# Substitutions in a minibinder against a Saccharomycetales CoA-binding domain-containing protein

Target sequence: MAFFGNRTYLVVGASKNPEKYGYKVLKWYLDRNLNVVPINPTTPEVLGAKTKSSILEALANGHEYSLSVITPPDVSYNSLKEVLESVKGDLVKSIWFQPNSYDEKLISYLNKKGFYKNKGNLIYNDCILVSGDSKI

Starting 64-residue minibinder: MKPDNVRRFLKLFKLSGEARQRLEAIIQEYERQLKAAENSSDAVREAIGARFTTEFFGEFFAAQ

Modelled complex:
Amino acid sequence: MAFFGNRTYLVVGASKNPEKYGYKVLKWYLDRNLNVVPINPTTPEVLGAKTKSSILEALANGHEYSLSVITPPDVSYNSLKEVLESVKGDLVKSIWFQPNSYDEKLISYLNKKGFYKNKGNLIYNDCILVSGDSKI
Amino acid sequence: MKPDNVRRFLKLFKLSGEARQRLEAIIQEYERQLKAAENSSDAVREAIGARFTTEFFGEFFAAQ
């Protein structure tokens, strides 16, 4: 249930712009040699890593996933609803919302899907660039 | 979030001197609130952290 472990990481909202938060989060994973895939609907590659256009396209049987979510709240809600209501939803084991990527509606939905802060499979009100190293 | 880790986070970004001053002021107020609440319940301390995160990152993204 922990966020870090034997996981493939997805950066949902990765950006090719070095000044953007989504670029720095992807770089954070790559610098630590974690197995990460950038998710972006229009950009084919970021920091030498090939993107997937959606979470669903990234999910492959035989892997367990932890998601760093950077997209605006409505985009995050729609993306996660699509994934968690799909047959591949069980591959998603933990979710970390970066700042400005969620709202109360989305947290309530995830609680109904079994993601809770106190189970360690849901993180929010925290930033991986601030706290990620202390949680590895 | 620990205040010193937030300060290290800020060093990763290019920000105007004014934006840095406003963000540092938010960190300093957070430090003051944590100290004032050192003997408070976990719920009170968690609420302080949540308000800080909202205020700090609201200002941070506005300054980007």

The target was a CoA-binding domain-containing protein from Saccharomycetales, possibly a single domain of it. All structures and binding effects described here were predicted by computation, and none was measured.

The site brought together target Tyr21 and Lys24, a loop carrying Pro99 and Asn100, and the stretch from Asn125 to Val130. The binder's Met1, along with Asn5 and Phe9 of its first helix, lay against that last stretch, while its Leu12 and Phe13 met target Lys24. From the binder's third helix, Thr53, Phe57 and Phe61 spanned the surface between target Asn125 and Tyr21, and Glu46 formed a salt bridge with target Lys117.

1. Changing binder Phe13 to Tyr, in the loop after the first helix, was predicted to be deleterious. Phenylalanine had rested against target Lys24, whereas tyrosine only grazed Lys24 and Leu129, and the pose shifted. The third helix gained some contacts, but binder Phe9 left target Tyr21 and Cys127, and the backbone hydrogen bond from binder Leu12 to target Lys24 broke. The added hydroxyl may have been hard to accommodate. The starting sequence remained the working design.

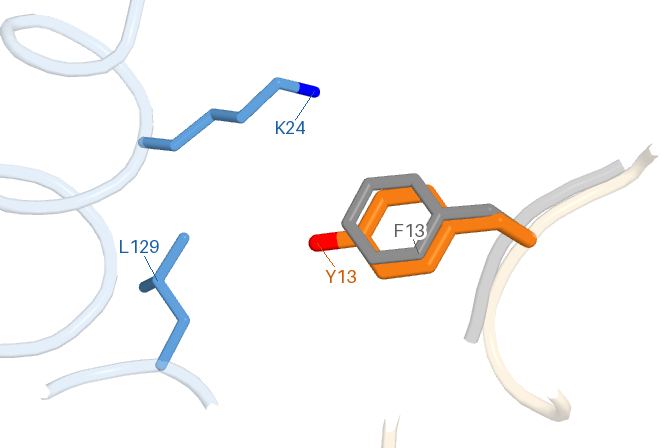
Binder Phe13 (gray) to Tyr (orange), with target Lys24 and Leu129 in blue and the old binder laid onto the new pose. Dashes in these pictures mark polar contacts in a single prediction; the text counts only contacts that most of the models share.

2. With binder Phe61 to Glu, in the third helix, predicted binding was weaker. The ring had touched target Tyr21, Pro99 and Asn100, and glutamate kept only Tyr21. Binder Phe9 also lost target Cys127, and binder Leu12 lost its hydrogen bond. A negative charge may suit this spot poorly, and the substitution was dropped.

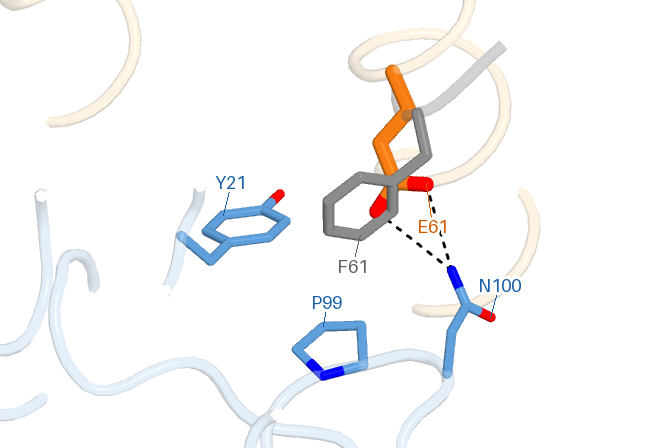
Binder Phe61 to Glu, beside target Tyr21, Pro99 and Asn100.

3. Binder Thr53 to Tyr, also in the third helix, was favored by the calculation. Threonine had reached only target Asn125, while tyrosine extended to Pro99 and Asp126 as well. Aromatic rings stack well against proline, and a hydroxyl tolerates polar neighbors, so tyrosine plausibly bridged the two target loops. Tyr53 entered the working design.

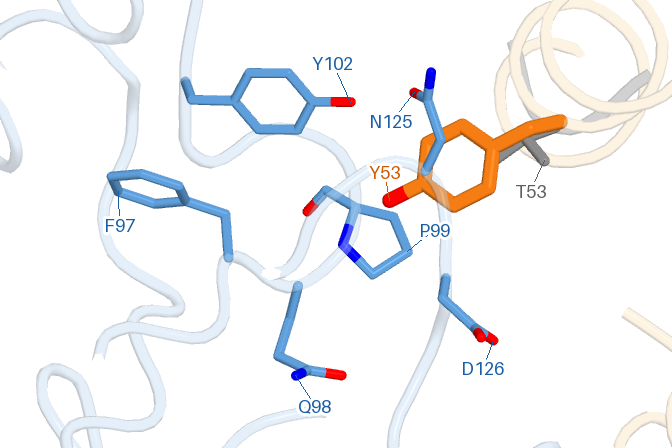
Binder Thr53 to Tyr, among target residues including Pro99, Asn125 and Asp126.

4. Taking binder Tyr53 to Asn made predicted binding much weaker. Contact shrank back to target Asn125, and binder Phe13 lost a contact it now had with target Tyr21. A short polar side chain apparently could not span the loops, so tyrosine stayed.

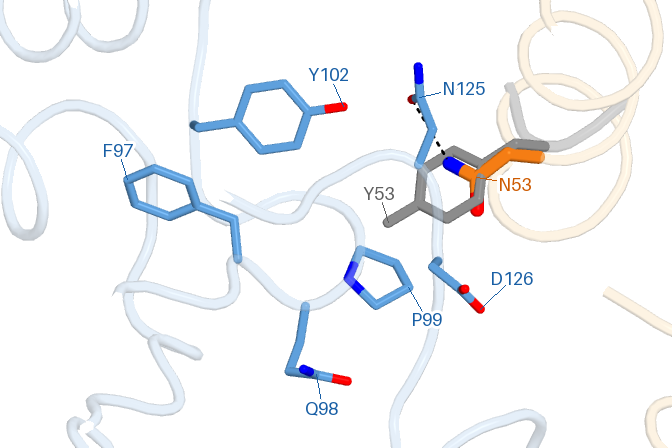
Binder Tyr53 to Asn, with target Pro99, Asn125, Asp126 and their neighbors.

5. Binder Asn5 to Ala, in the first helix, was predicted to be neutral. Either residue lay against target Val130, suggesting that the amide contributed little. The working design kept Asn5.

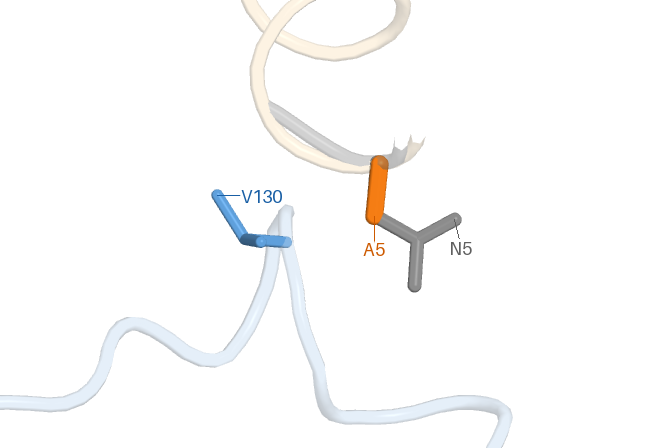
Binder Asn5 to Ala, next to target Val130.

6. At the binder's N terminus, Met1 to Thr was strongly disfavored by the calculation. Methionine had lain along target Asp126 and Val130, but threonine merely brushed these and Ser131. A new contact between binder Lys14 and target Glu19 did not make up the difference. The reach of methionine's flexible, nonpolar chain probably mattered, and it was retained.

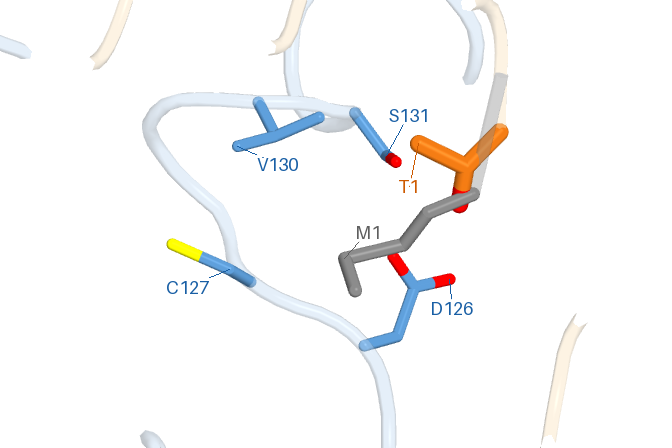
Binder Met1 to Thr, with target Asp126, Cys127, Val130 and Ser131.

7. The substitution of binder Phe13 to Trp was predicted to be beneficial. Tryptophan preserved the contacts with target Tyr21 and Lys24 and added Lys20. Its broad indole probably covered more of the tyrosine ring and the hydrocarbon stems of the lysines. Trp13 joined Tyr53 in the working design.

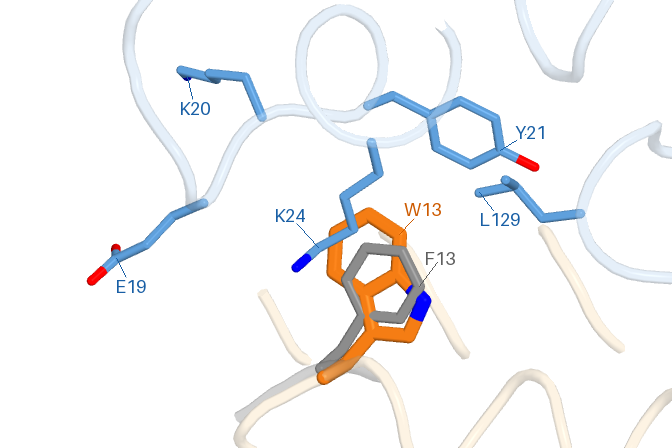
Binder Phe13 to Trp, with target Glu19, Lys20, Tyr21, Lys24 and Leu129.

8. In the first helix, binder Phe9 to Asp was predicted to be highly deleterious. Phenylalanine had occupied a largely hydrophobic patch formed by target Tyr21, Cys127, Leu129 and Val130. The variant could not be placed reliably, so its contacts are unknown, but burying a carboxylate there would be expected to cost a great deal. Phe9 stayed.

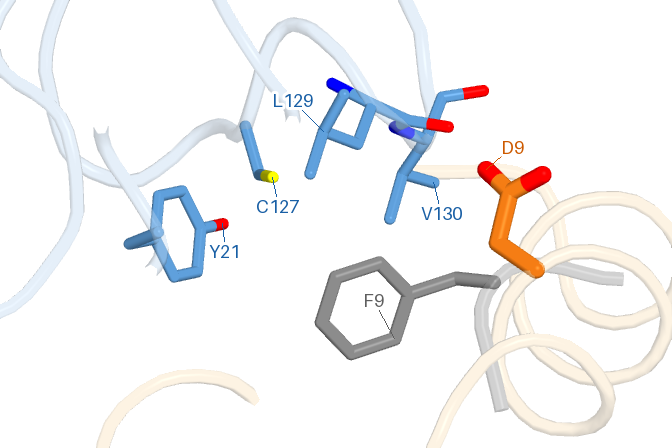
Binder Phe9 to Asp, with the variant laid onto the earlier pose beside target Tyr21, Cys127, Leu129 and Val130.

9. Binder Trp13 to Val gave far weaker predicted binding and was discarded. Where the indole had covered target Lys20, Tyr21 and Lys24, valine made no lasting contact. Binder Phe9 also lost target Tyr21 and Cys127, and the hydrogen bond from binder Leu12 disappeared. The large ring thus seemed to help seat its neighbors too.

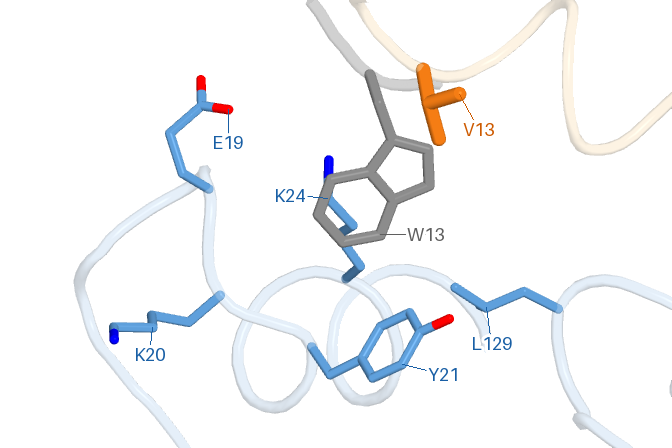
Binder Trp13 to Val, near target residues including Lys20, Tyr21 and Lys24.

10. This round took binder Lys2 to Arg, and predicted binding was essentially unchanged. Neither side chain engaged the target consistently from the N-terminal loop, and the charge was conserved. Lys2 was left in place.

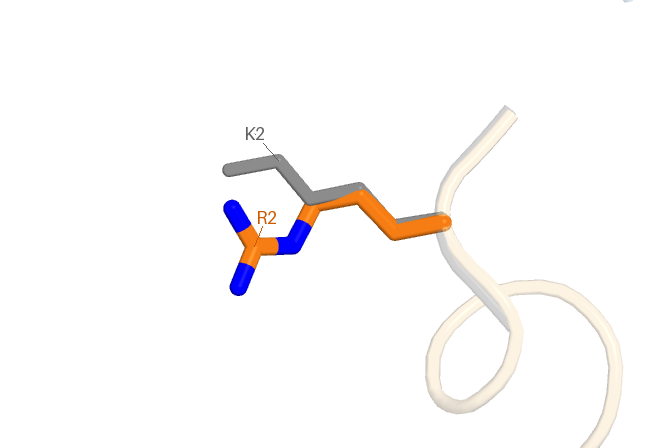
Binder Lys2 to Arg, with no target residue close enough to be drawn.

11. Binder Trp13 to Asn was heavily disfavored by the calculation. Asparagine gave up target Lys20 and Tyr21 and scarcely reached Lys24, while binder Phe9 and Leu12 suffered the same losses as with valine. Small polar and small nonpolar residues had now fared alike, which pointed to a need for a broad ring surface. Trp13 was kept.

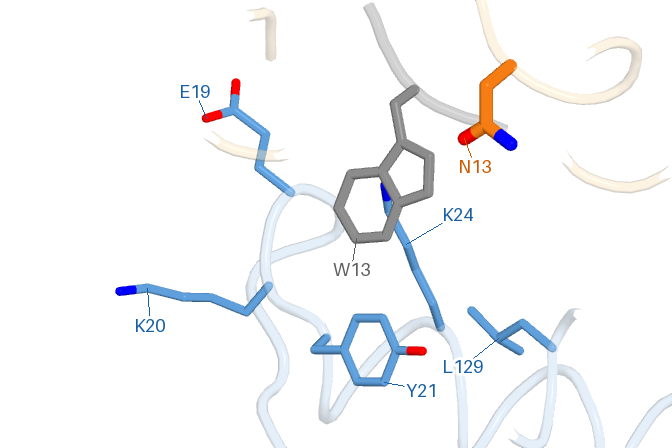
Binder Trp13 to Asn, with target Lys20, Tyr21, Lys24 and nearby residues.

12. For binder Phe57 to Ile, in the third helix, predicted binding was much weaker. The ring had sat against target Pro99 and Cys127, and the variant gave no dependable pose for comparison. Isoleucine is hydrophobic too, so the ring's flat shape or reach was probably what counted. The working design was unchanged.

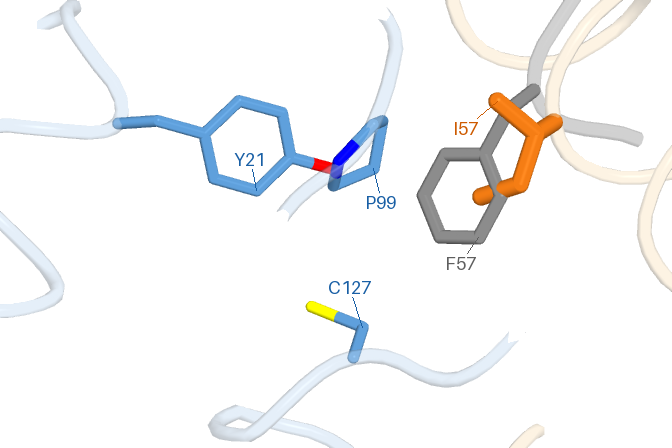
Binder Phe57 to Ile, with target Tyr21, Pro99 and Cys127.

13. Changing binder Phe61 to Lys made predicted binding stronger. The contacts do not explain this: lysine left target Tyr21 and Pro99 and only skimmed Asn100, and binder Phe57 lost target Cys127. Since glutamate had been disfavored here, a preference for positive charge is possible, although that round used an earlier design and lysine formed no salt bridge with the target. Lys61 was carried forward with Trp13 and Tyr53.

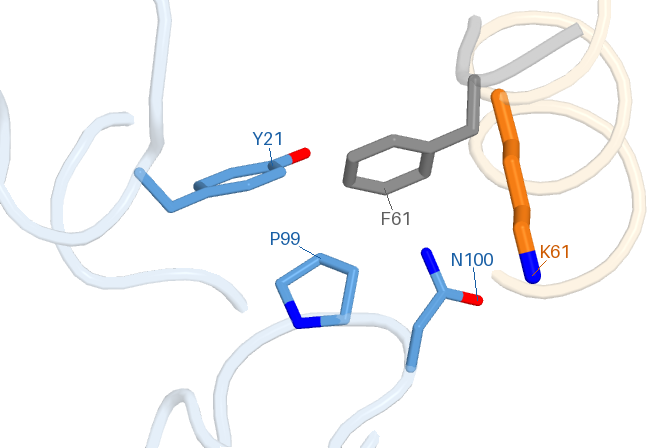
Binder Phe61 to Lys, beside target Tyr21, Pro99 and Asn100.

14. Binder Phe57 to Leu was predicted to be strongly deleterious and was not adopted. The ring's contact with target Pro99 gave way to glancing ones with Pro99 and Tyr21. Elsewhere, binder Phe9 lost target Cys127, binder Phe60 lost target Tyr21, and a salt bridge between binder Lys14 and target Glu19 broke. Together with isoleucine, this suggested that an aliphatic side chain could not stand in for the ring.

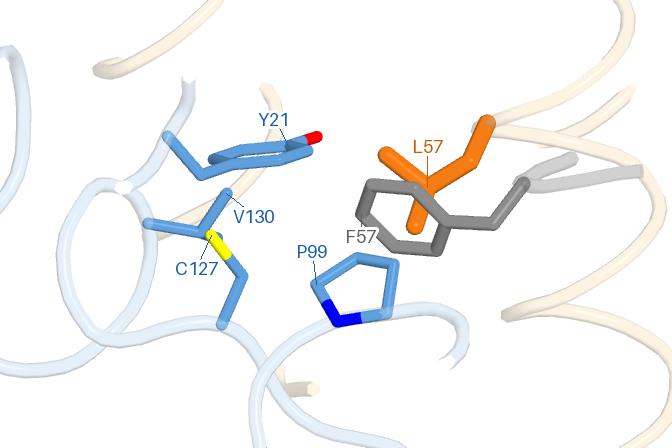
Binder Phe57 to Leu, with target Tyr21, Pro99, Cys127 and Val130.

15. Late in the third helix, binder Phe60 to Pro weakened predicted binding sharply. Phenylalanine had leaned on target Tyr21, and the variant's placement was too uncertain to interpret. Proline both removes the ring and lacks the backbone NH that a helix uses for hydrogen bonding, so either effect could have been responsible. Phe60 remained.

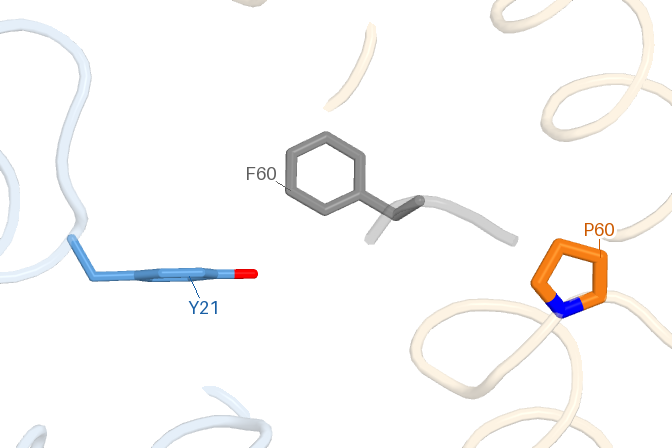
Binder Phe60 to Pro, with the variant laid onto the earlier pose beside target Tyr21.

16. Binder Tyr53 to Trp was disfavored by the calculation. Tryptophan kept target Pro99, Asn125 and Asp126, added Gln98 and Cys127, and formed a hydrogen bond to Asn125, so the contacts do not account for the outcome. The bulkier ring may have carried a cost in fit or in burying polar groups. Tyr53 stayed in the working design.

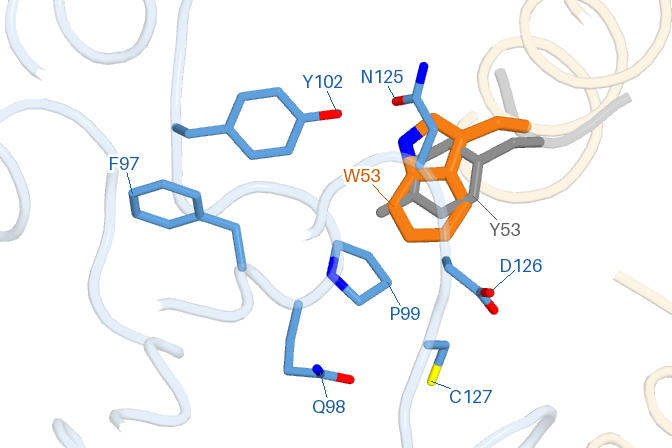
Binder Tyr53 to Trp, among target residues including Gln98, Pro99, Asn125, Asp126 and Cys127.

17. Binder Asn5 to His made no appreciable difference to predicted binding. Histidine touched target Val130 as asparagine and alanine had, consistent with a tolerant position. Asn5 was retained.

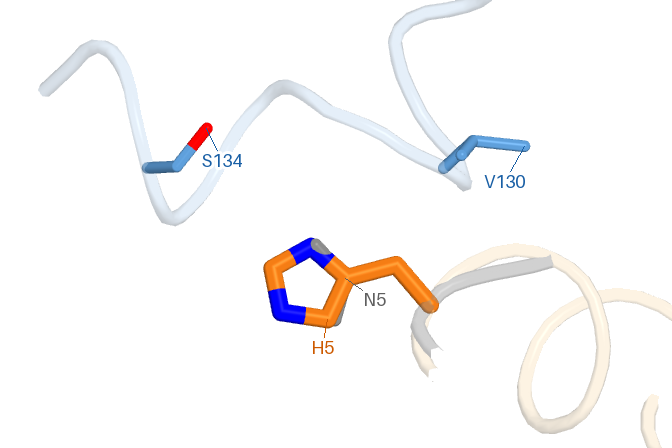
Binder Asn5 to His, with target Val130 and Ser134.

The best design overall came from round 13 and combined Phe13 to Trp, Thr53 to Tyr and Phe61 to Lys. Its predicted binding was far stronger than that of the starting binder, and its interface was modelled with confidence.

Final sequence: MKPDNVRRFLKLWKLSGEARQRLEAIIQEYERQLKAAENSSDAVREAIGARFYTEFFGEFKAAQ

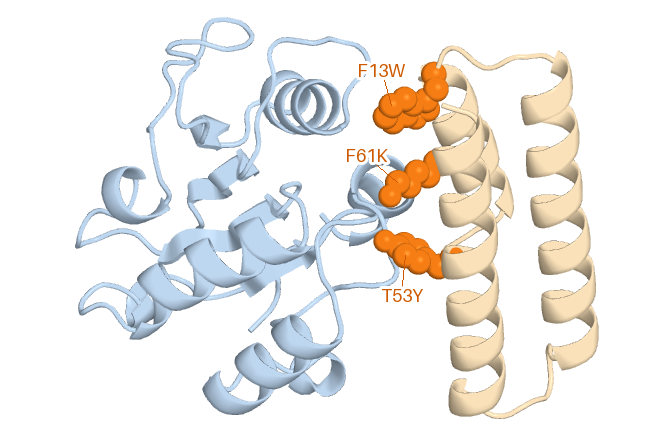
The whole final complex, with the target in pale blue, the binder in pale orange, and the substituted side chains Trp13, Tyr53 and Lys61 as orange spheres.

Against this target, the predictions favored an interface carried by aromatic side chains, each matched to its site. Binder Phe9 filled the hydrophobic patch around target Leu129 and Val130, and binder Trp13 covered target Lys20, Tyr21 and Lys24. Binder Tyr53 bridged the target's Pro99 and Asn125 loops, while binder Phe57 and Phe60 presented rings to target Pro99 and Tyr21, respectively. A long nonpolar methionine was preferred to threonine at binder position 1. Around these lay the binder's Leu12 backbone hydrogen bond and its Lys14 and Glu46 salt bridges to target Glu19 and Lys117, none of which was tested directly. Binder position 61 favored lysine over phenylalanine despite little contact, and positions 2 and 5 tolerated the substitutions tried.

The predictions argued against an acidic residue at binder position 9 or 61, small side chains at 13 or 53, aliphatic replacements at 57, and proline at 60. They also disfavored treating the rings as interchangeable: tyrosine was the best residue tried at 53 but a setback at 13, and tryptophan was the reverse.